The target is aminodeoxychorismate lyase from Hydrogenimonas.

Target sequence: MLFETIRIHNGSIQHLSYHQARFDSSRAALFPDEAKDIDLASIIHPPTGSGILKCRIRYGREVTDIDYSPYIPREIRRLKIVHSSIGYAHKFSDRRELDELFEKRGDADEILIVRDGFVTDTSIANIAFFNGRTWVTPKRPLLRGTTRERLIRSGFLVPRDIRVDEIRGFDRFALLNAMIGFEPVESGIITE

Starting minibinder sequence: MEDIYDKQYDKLLAAFNEETGENLEKFADIMETYGNEIFLELSDLDDLEEVAEVIKKYGLEKLQ

Folding the sequences together gives this model.
């Protein structure tokens, strides 16, 4: 069971083509020989109205559930580094391993997962770092986020392997996912 | 499927050039010429008609 999280802004579906591509890619990888294409545009019917909604699509071989809920942003400033060999290459509904890592955050707002000495993701977002000229993002994230893909394709983000010991050399960091877009973290702190 | 994304940025660039009078060759040239902030806003657009609003916000409309 997998899911997509899609931003609805004032009744408008944001960046649907990137979600469609990930939906197709995950189904092709996990359910080879699945015959039916599913067009997400034909099944998403967002409520009219102003504001930001989170559209969650649960799926496997078929789409099993679509729901809409208000988006409530979290303030994230402090990240705690956590070392793990976790894999999360597809957006599985089963987040137990990610949730267990998240509980190791202590007083921090989130974790920064380091795998084999390289920076990957937080529990809920990809990460990017500003080197004074360009935003760089881990070349090998846990999850290939749709916002990450979009910003790499535009030329805004440069994918690069980032060692954990390089973090102190960057000016600032940003978090990115479908709901927050690209958000530089003001006065952000990353600790051991 | 990857060609669809490349065509989207070509369309955004075409709209940008039309609204500004520029002749930029690549979407990424916008970032080099005008900086990260406007580039991020343009790259976030789904609707080509919104390009004109962003151009107006940054004062980059072509002169009459």
């Amino acid at each position: 069971m997998l899911f997509e999280t899609i931003r609805i802004h004032n009744g408008s579906i944001q960046h649907l083509s990137y979600h469609q591509a990930r939906f197709d890619s995950s189904r092709a990888a996990l359910f080879p020989d699945e015959a039916k294409d599913i067009d997400l545009a034909s099944i998403i019917h967002p409520p009219t109205g102003s504001g930001i909604l989170k559209c969650r699509i649960r799926y496997g071989r078929e789409v099993t559930d679509i729901d809409y809920s208000p988006y409530i942003p979290r303030e994230i400033r402090r990240l705690k580094i956590v070392h793990s060999s976790i894999g999360y290459a597809h957006k599985f509904s089963d987040r137990r391993e990610l949730d267990e890592l998240f509980e190791k955050r202590g007083d921090a707002d989130e974790i920064l997962i380091v795998r084999d000495g390289f920076v990957t993701d937080t529990s809920i977002a990809n990460i990017a770092f500003f080197n004074g000229r360009t935003w760089v993002t881990p070349k090998r994230p846990l999850l290939r986020g749709t916002t990450r893909e979009r910003l790499i394709r535009s030329g805004f983000l440069v994918p690069r392997d980032i060692r954990v010991d390089e973090i102190r050399g960057f000016d600032r960091f940003a978090l990115l996912n479908a709901m927050i877009g690209f958000e530089p973290v003001e006065s952000g702190i990353i600790t051991e | 499927m990857e060609d669809i994304y490349d065509k989207q940025y070509d369309k955004l660039l075409a709209a940008f050039n039309e609204e500004t009078g520029e002749n930029l060759e690549k979407f990424a040239d916008i970032m080099e010429t005008y900086g990260n902030e406007i580039f991020l806003e343009l790259s976030d657009l789904d609707d080509l008609e919104e390009v004109a609003e962003v151009i107006k916000k940054y004062g980059l409309e072509k002169l009459q």

All structures and outcomes here are computed by a predictive model, and none is measured in an experiment.

Step 1 makes the swaps F27Q, in binder helix 2, and D44Y, in helix 3. The short version is that binding is likely worse than for the starting design, which serves as the reference. One swap removes an aromatic ring and the other trades a negative charge for one. Neither design is placed reliably on the target, so contacts cannot explain the decline.

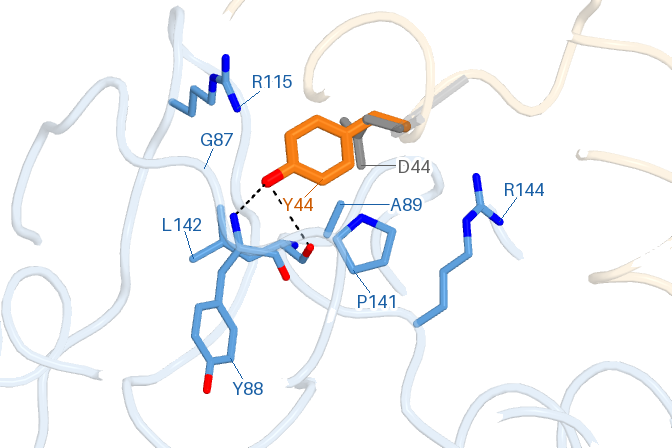
D44Y near target Y88, R115 and R144, with the old binder laid onto the new pose; in close-ups the old side chain is gray, the new one orange and target residues blue. The close-ups each come from a single predicted structure, whose polar contacts are dashed; the text counts only contacts that most of the models share.

Step 2 changes two tyrosines in binder helix 1. Against the reference, Y5F and Y9S are predicted to leave binding about the same. The first loses a hydroxyl and the second its ring, but the binder's position remains uncertain, so little is learned about either. The starting design is kept.

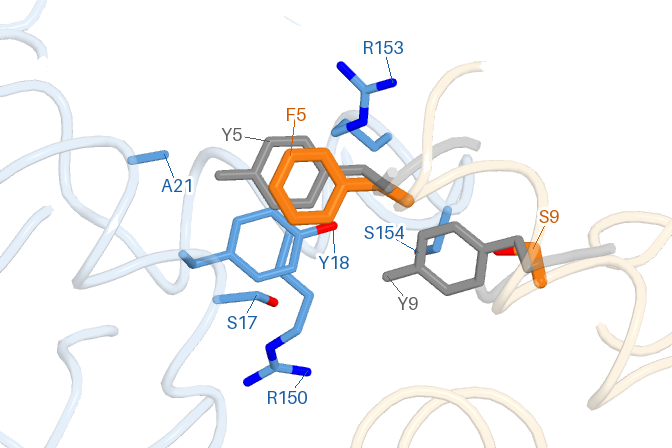
Y5F and Y9S with target Y18, R150, R153 and S154.

Step 3 pairs A28L, in helix 2, with D46S, in a binder loop. With the reference as the baseline, they lower predicted affinity. They add hydrophobic bulk and remove a charge, respectively, but there is still no dependable binding mode in which to interpret them. Both are dropped.

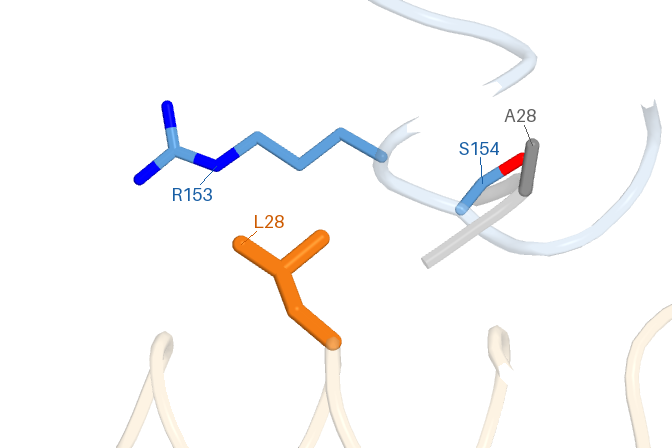
A28L near target R153 and S154, with the old binder laid onto the new pose.

Step 4 introduces M31K in helix 2 and F39L in helix 3. The model suggests that they may make the binder much more potent than the reference. Where no contacts could be trusted before, a defined interface appears. Binder K31 hydrogen-bonds to T134 and to the backbone of G155, both in target loops, while binder L39 packs against target F156. Lysine offers hydrogen-bond donors that methionine lacks, and leucine may fit beside the target's ring more easily than phenylalanine. The credit cannot be divided here, and both swaps enter the new reference.

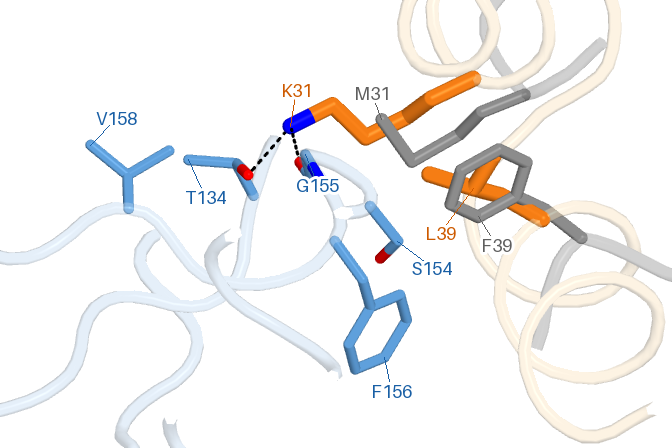
M31K and F39L with target T134, G155 and F156.

Step 5 tries K31I with N36F, in helix 3. Applied to the reference, they strongly disfavor predicted binding, and the binder no longer settles into a reliable position. Besides the bonds made by K31, the reference has binder N36 hydrogen-bonding to the backbone of target R133 and resting against F156. Neither replacement side chain can form hydrogen bonds, which suggests that this edge of the site needs polar partners.

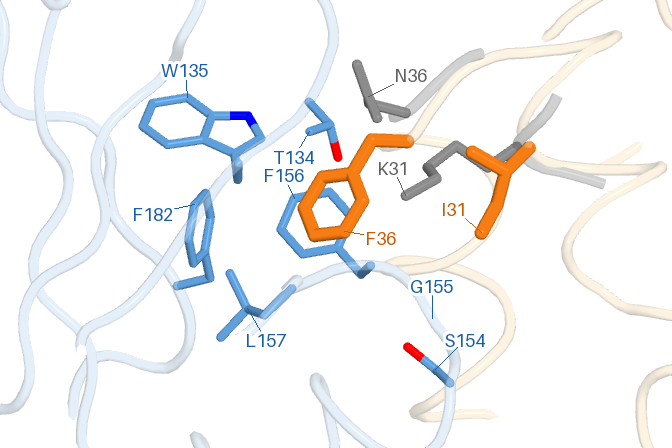
K31I and N36F near target T134, G155 and F156, with the variant laid onto the earlier design's pose.

Step 6 combines E2Y, in the binder's N-terminal loop, with K31E. In short, binding is likely far worse. Binder E2 packs against target R153, which tyrosine only grazes. E31 merely brushes target R133, T134 and G155, probably because a carboxylate cannot donate the hydrogen bonds that lysine does. The binder also loses M1's packing on target A21 and E32's salt bridge to target R133.

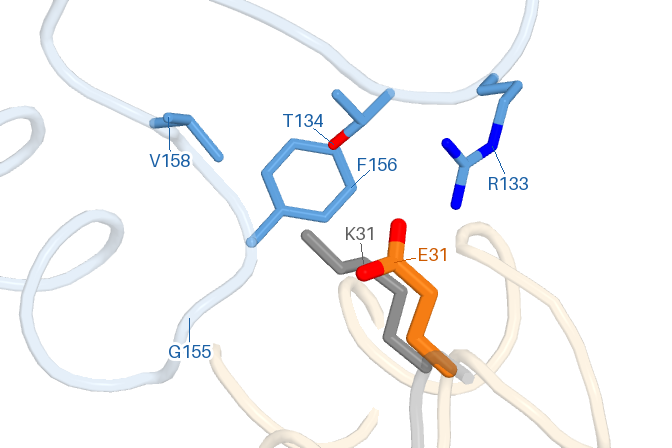
K31E with target R133, T134 and G155.

Step 7 makes E32W, in helix 2, and D44S. Against the reference, they are predicted to leave a much poorer binder, with no trustworthy placement. In the reference, binder E32 forms a salt bridge with target R133, while binder D44 forms one with R150 and hydrogen-bonds to H15. Removing both acids leaves these target arginines without their partners, though either loss could dominate.

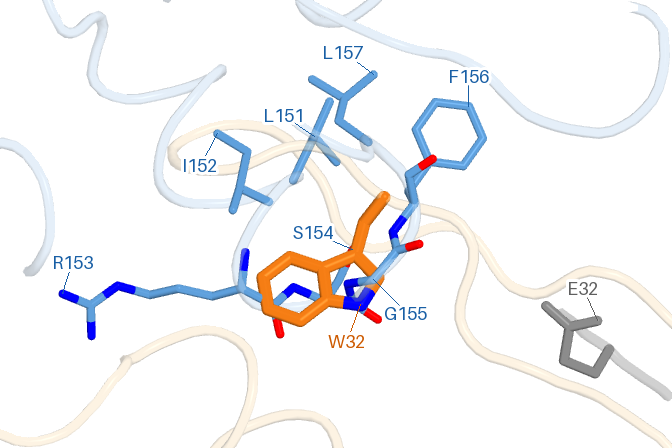
E32W near target R153, S154 and F156, with the variant laid onto the earlier design's pose.

Step 8 introduces F27T and L39S. Relative to the reference, they sharply lower predicted affinity, and the binding mode becomes uncertain. Binder F27 had rested on target S154, and L39 on target F156. Smaller, hydroxyl-bearing side chains presumably cover these surfaces less well and bury less nonpolar area.

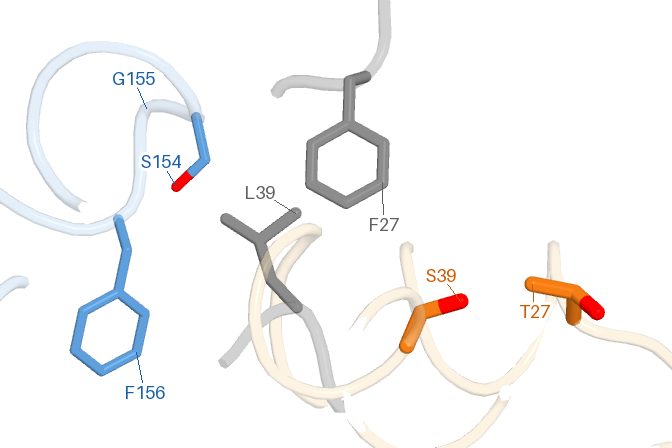
F27T and L39S with target S154, G155 and F156.

Step 9 pairs E32Q with S43F, in helix 3. By the prediction, they may render the binder far less potent than the reference, and it again lacks a dependable position. Glutamine cannot keep the salt bridge from binder position 32 to target R133. Binder S43 hydrogen-bonds to target R150 through its backbone, so the helix lies close to the target here and may have no room for a phenyl ring.

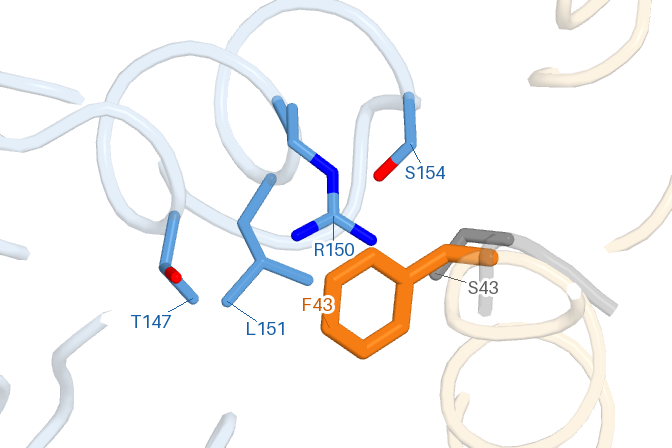
S43F with target R150, L151 and S154.

Step 10 tests E2M and F27Y. Applied to the reference, they disfavor binding in the model. Binder M2 has no lasting contact in place of the glutamate's packing on target R153, while Y27 still lies on target S154. Binder S43 gains a hydrogen bond to S154, but D44 loses its bond to target H15. The lost contacts may outweigh the gain, and the added hydroxyl cannot be judged separately.

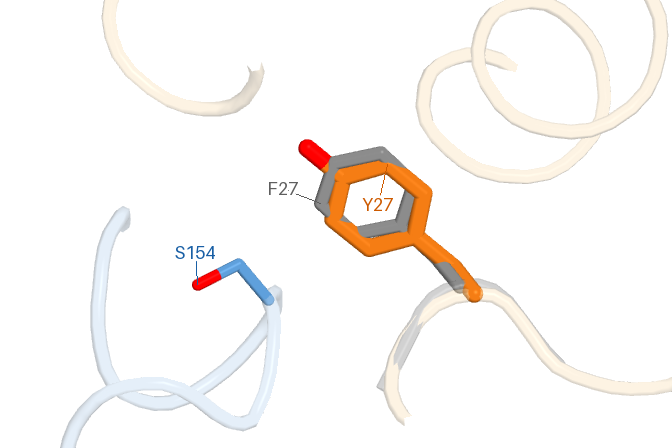
F27Y with target S154.

Step 11 makes E32T and D44E. Put briefly, binding is likely worse. Binder T32 gives up the salt bridge to target R133 and finds no steady substitute. E44 keeps the salt bridge to target R150 but not the hydrogen bond to H15, and binder N36 stops packing on target F156. The shorter aspartate seems better shaped to engage H15 and R150 together.

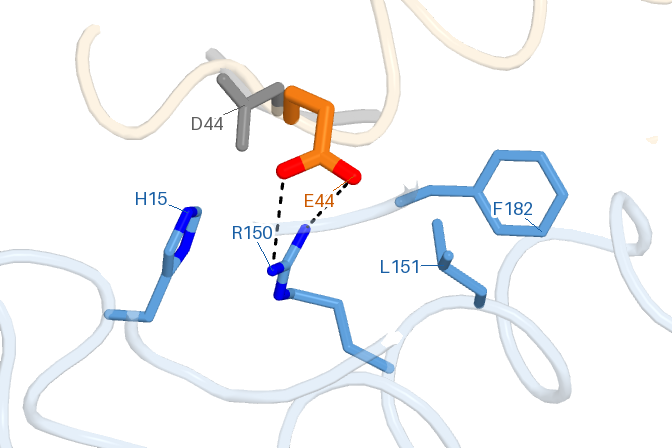
D44E with target H15, R150, L151 and F182.

Step 12 combines F27R with L40Q, in helix 3. Against the reference, they are predicted to give a far poorer binder, whose placement is unreliable. In the reference, binder L40 packs into a hydrophobic patch formed by target L151, F156 and F182, from a helix, a loop and a strand. Burying a polar amide there is probably costly. Arginine also replaces the ring on target S154 with a positive charge, in a region already rich in target arginines.

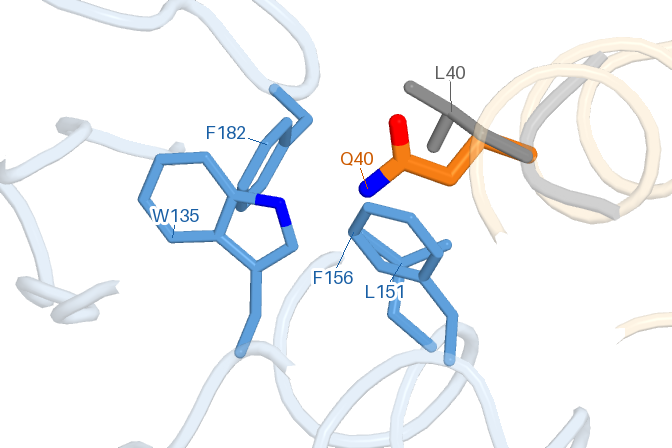
L40Q near target L151, F156 and F182, with the variant laid onto the earlier design's pose.

Step 13 tries E2F and L39A. Taking the reference as the baseline, they reduce predicted affinity. Binder position 2 shifts from target R153 to A21, where binder M1 loses its own contact. A39 hardly reaches target F156, so alanine appears too short to do leucine's job. Binder Y9 gains packing on target R150, but the salt bridge between binder E32 and target R133 disappears.

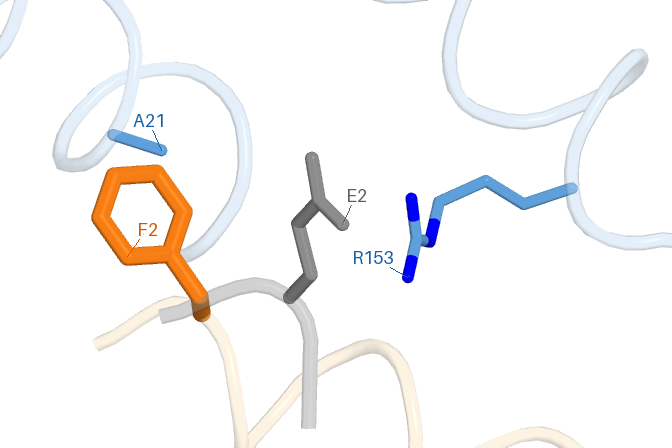
E2F with target A21 and R153.

Step 14 introduces Y9F and D46E. The model indicates that they may make the binder more potent than the reference. Binder F9 gives up tyrosine's hydrogen bond to the backbone of target R150 but keeps its packing on R153 and S154. Binder D46 only skims target I13, Q14 and H15, whereas E46 packs against H15 and hydrogen-bonds to its backbone, plausibly because of its longer reach.

Binder S43 also gains a hydrogen bond to target S154. The improvement comes despite losing binder E32's salt bridge to R133 and N36's packing on F156, so neither contact seems essential. Both swaps are carried into the new reference.

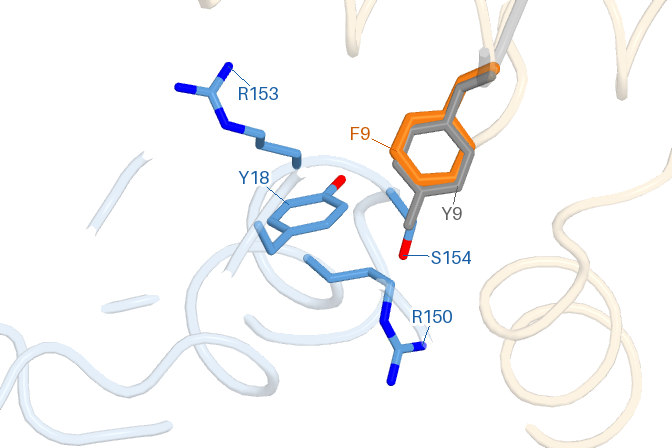
Y9F with target Y18, R150, R153 and S154.

Step 15 pairs Q8I, in helix 1, with L48P, in helix 4. Applied to the reference, they favor predicted binding. Binder Q8 has no persistent target contact, but I8 packs against target Y18, a natural partner for a nonpolar side chain. Helix 1 seems to reseat: binder I4 now packs on target S17, while Y5 gives up its packing and hydrogen bond there and packs on E149 and R150. Binder E46 loses its bond to the H15 backbone. Position 48 makes no steady target contact as leucine or proline, so any effect it has is likely indirect. This variant becomes the reference.

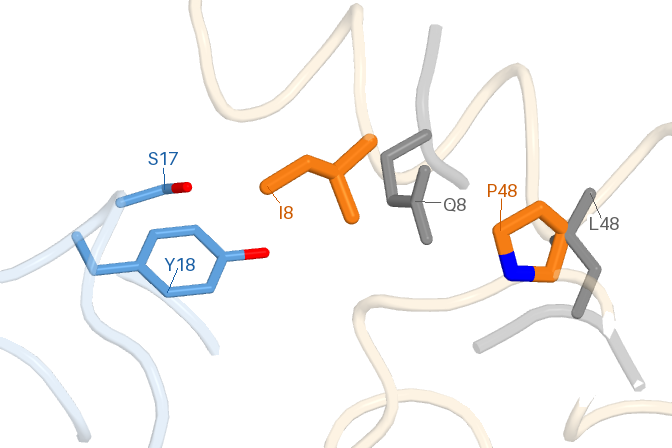
Q8I and L48P with target S17 and Y18.

Step 16 makes F9I and F27Q. The short version is that binding is likely much worse. Binder I9 still packs on target R153 but no longer on S154. Q27 stays against S154, binder A28 gains a backbone-to-backbone hydrogen bond with it, and binder E46 packs on target H15. The contacts hardly explain so large a drop, although removing both rings may loosen the fit around the target helix.

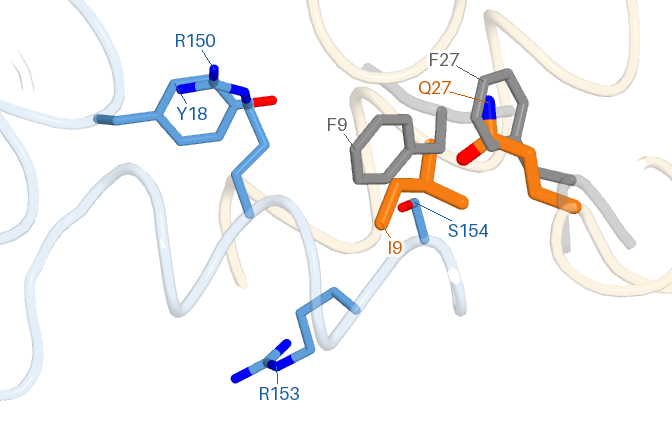
F9I and F27Q with target Y18, R150, R153 and S154.

Step 17 combines K31M with E46R. Against the reference, they are predicted to leave a far weaker binder, with no reliable binding mode. Methionine, the starting residue, cannot make lysine's hydrogen bonds to target T134 and G155. Binder E46 hydrogen-bonds to target S17 in the reference, and arginine reverses its charge. Every replacement of K31 has accompanied a large predicted loss, though always alongside another swap.

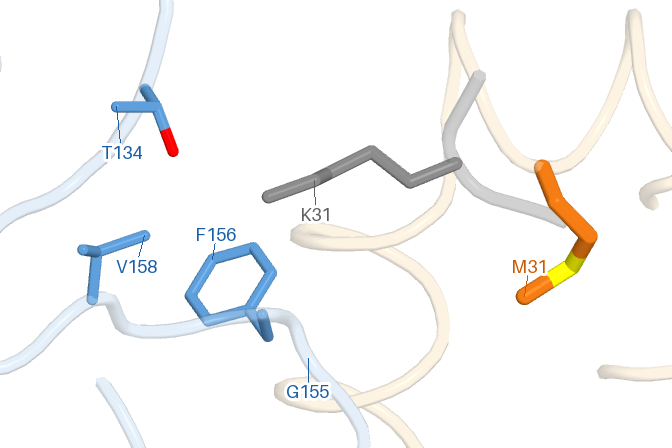
K31M near target T134, G155 and F156, with the variant laid onto the earlier design's pose.

Step 18 tests I8L and F9L. With the reference as the baseline, they lower predicted affinity. Binder L8 fails to hold isoleucine's contact with target Y18, although L9 still packs on R153 and S154. Binder E46 regains its packing and hydrogen bond with target H15. However, the binder loses the packing of I4 on S17 and of Y5 on E149, along with S43's hydrogen bond to S154. The seating of helix 1 apparently depends on side-chain shape as well as hydrophobicity.

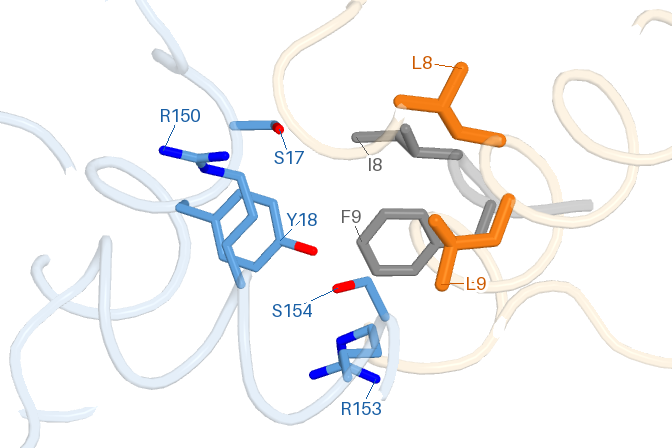
I8L and F9L with target S17, Y18, R153 and S154.

The best design overall is the one from step 15, carrying Q8I, Y9F, M31K, F39L, D46E and L48P. It is predicted to bind far better than the start, and its interface is modelled with confidence.

Final sequence: MEDIYDKIFDKLLAAFNEETGENLEKFADIKETYGNEILLELSDLEDPEEVAEVIKKYGLEKLQ

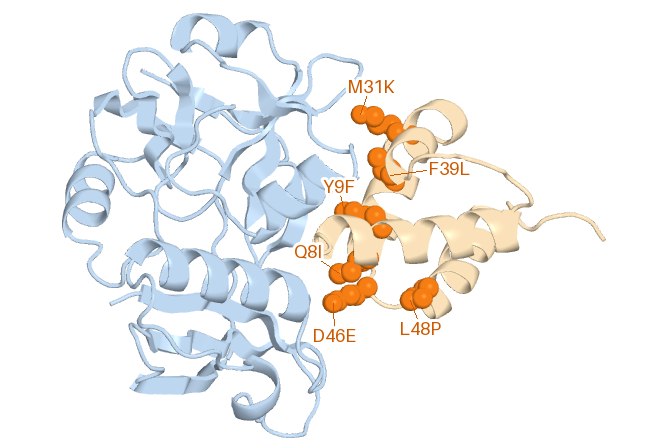
The whole final complex, with the target pale blue, the binder pale orange and the side chains that differ from the start as orange spheres.

Because the swaps come in pairs, the preferences of single positions remain inferences. The predictions favor a hydrophobic center, with binder L39 and L40 against target F156 and L40 also reaching L151 and F182. Along the target helix that carries R153 and S154, they favor aromatic rings at binder positions 5, 9 and 27. Isoleucine at binder position 8 packs on target Y18, and I4 on S17.

Around this packing, the predictions favor well-placed polar groups. Binder K31 bonds to target T134 and G155, and N36 to the R133 backbone. A small serine at binder position 43 fits against target R150 and S154, aspartate at 44 engages both H15 and R150, and glutamate at 46 reaches S17. Binder D3 and D6 form salt bridges with target R153, though neither is varied here.

The changes to avoid, according to the predictions, are replacing the lysine at binder position 31, making 39 smaller than leucine or 40 polar, adding bulk at 43, removing the acids at 44 and 46, and giving up the rings at 9 and 27.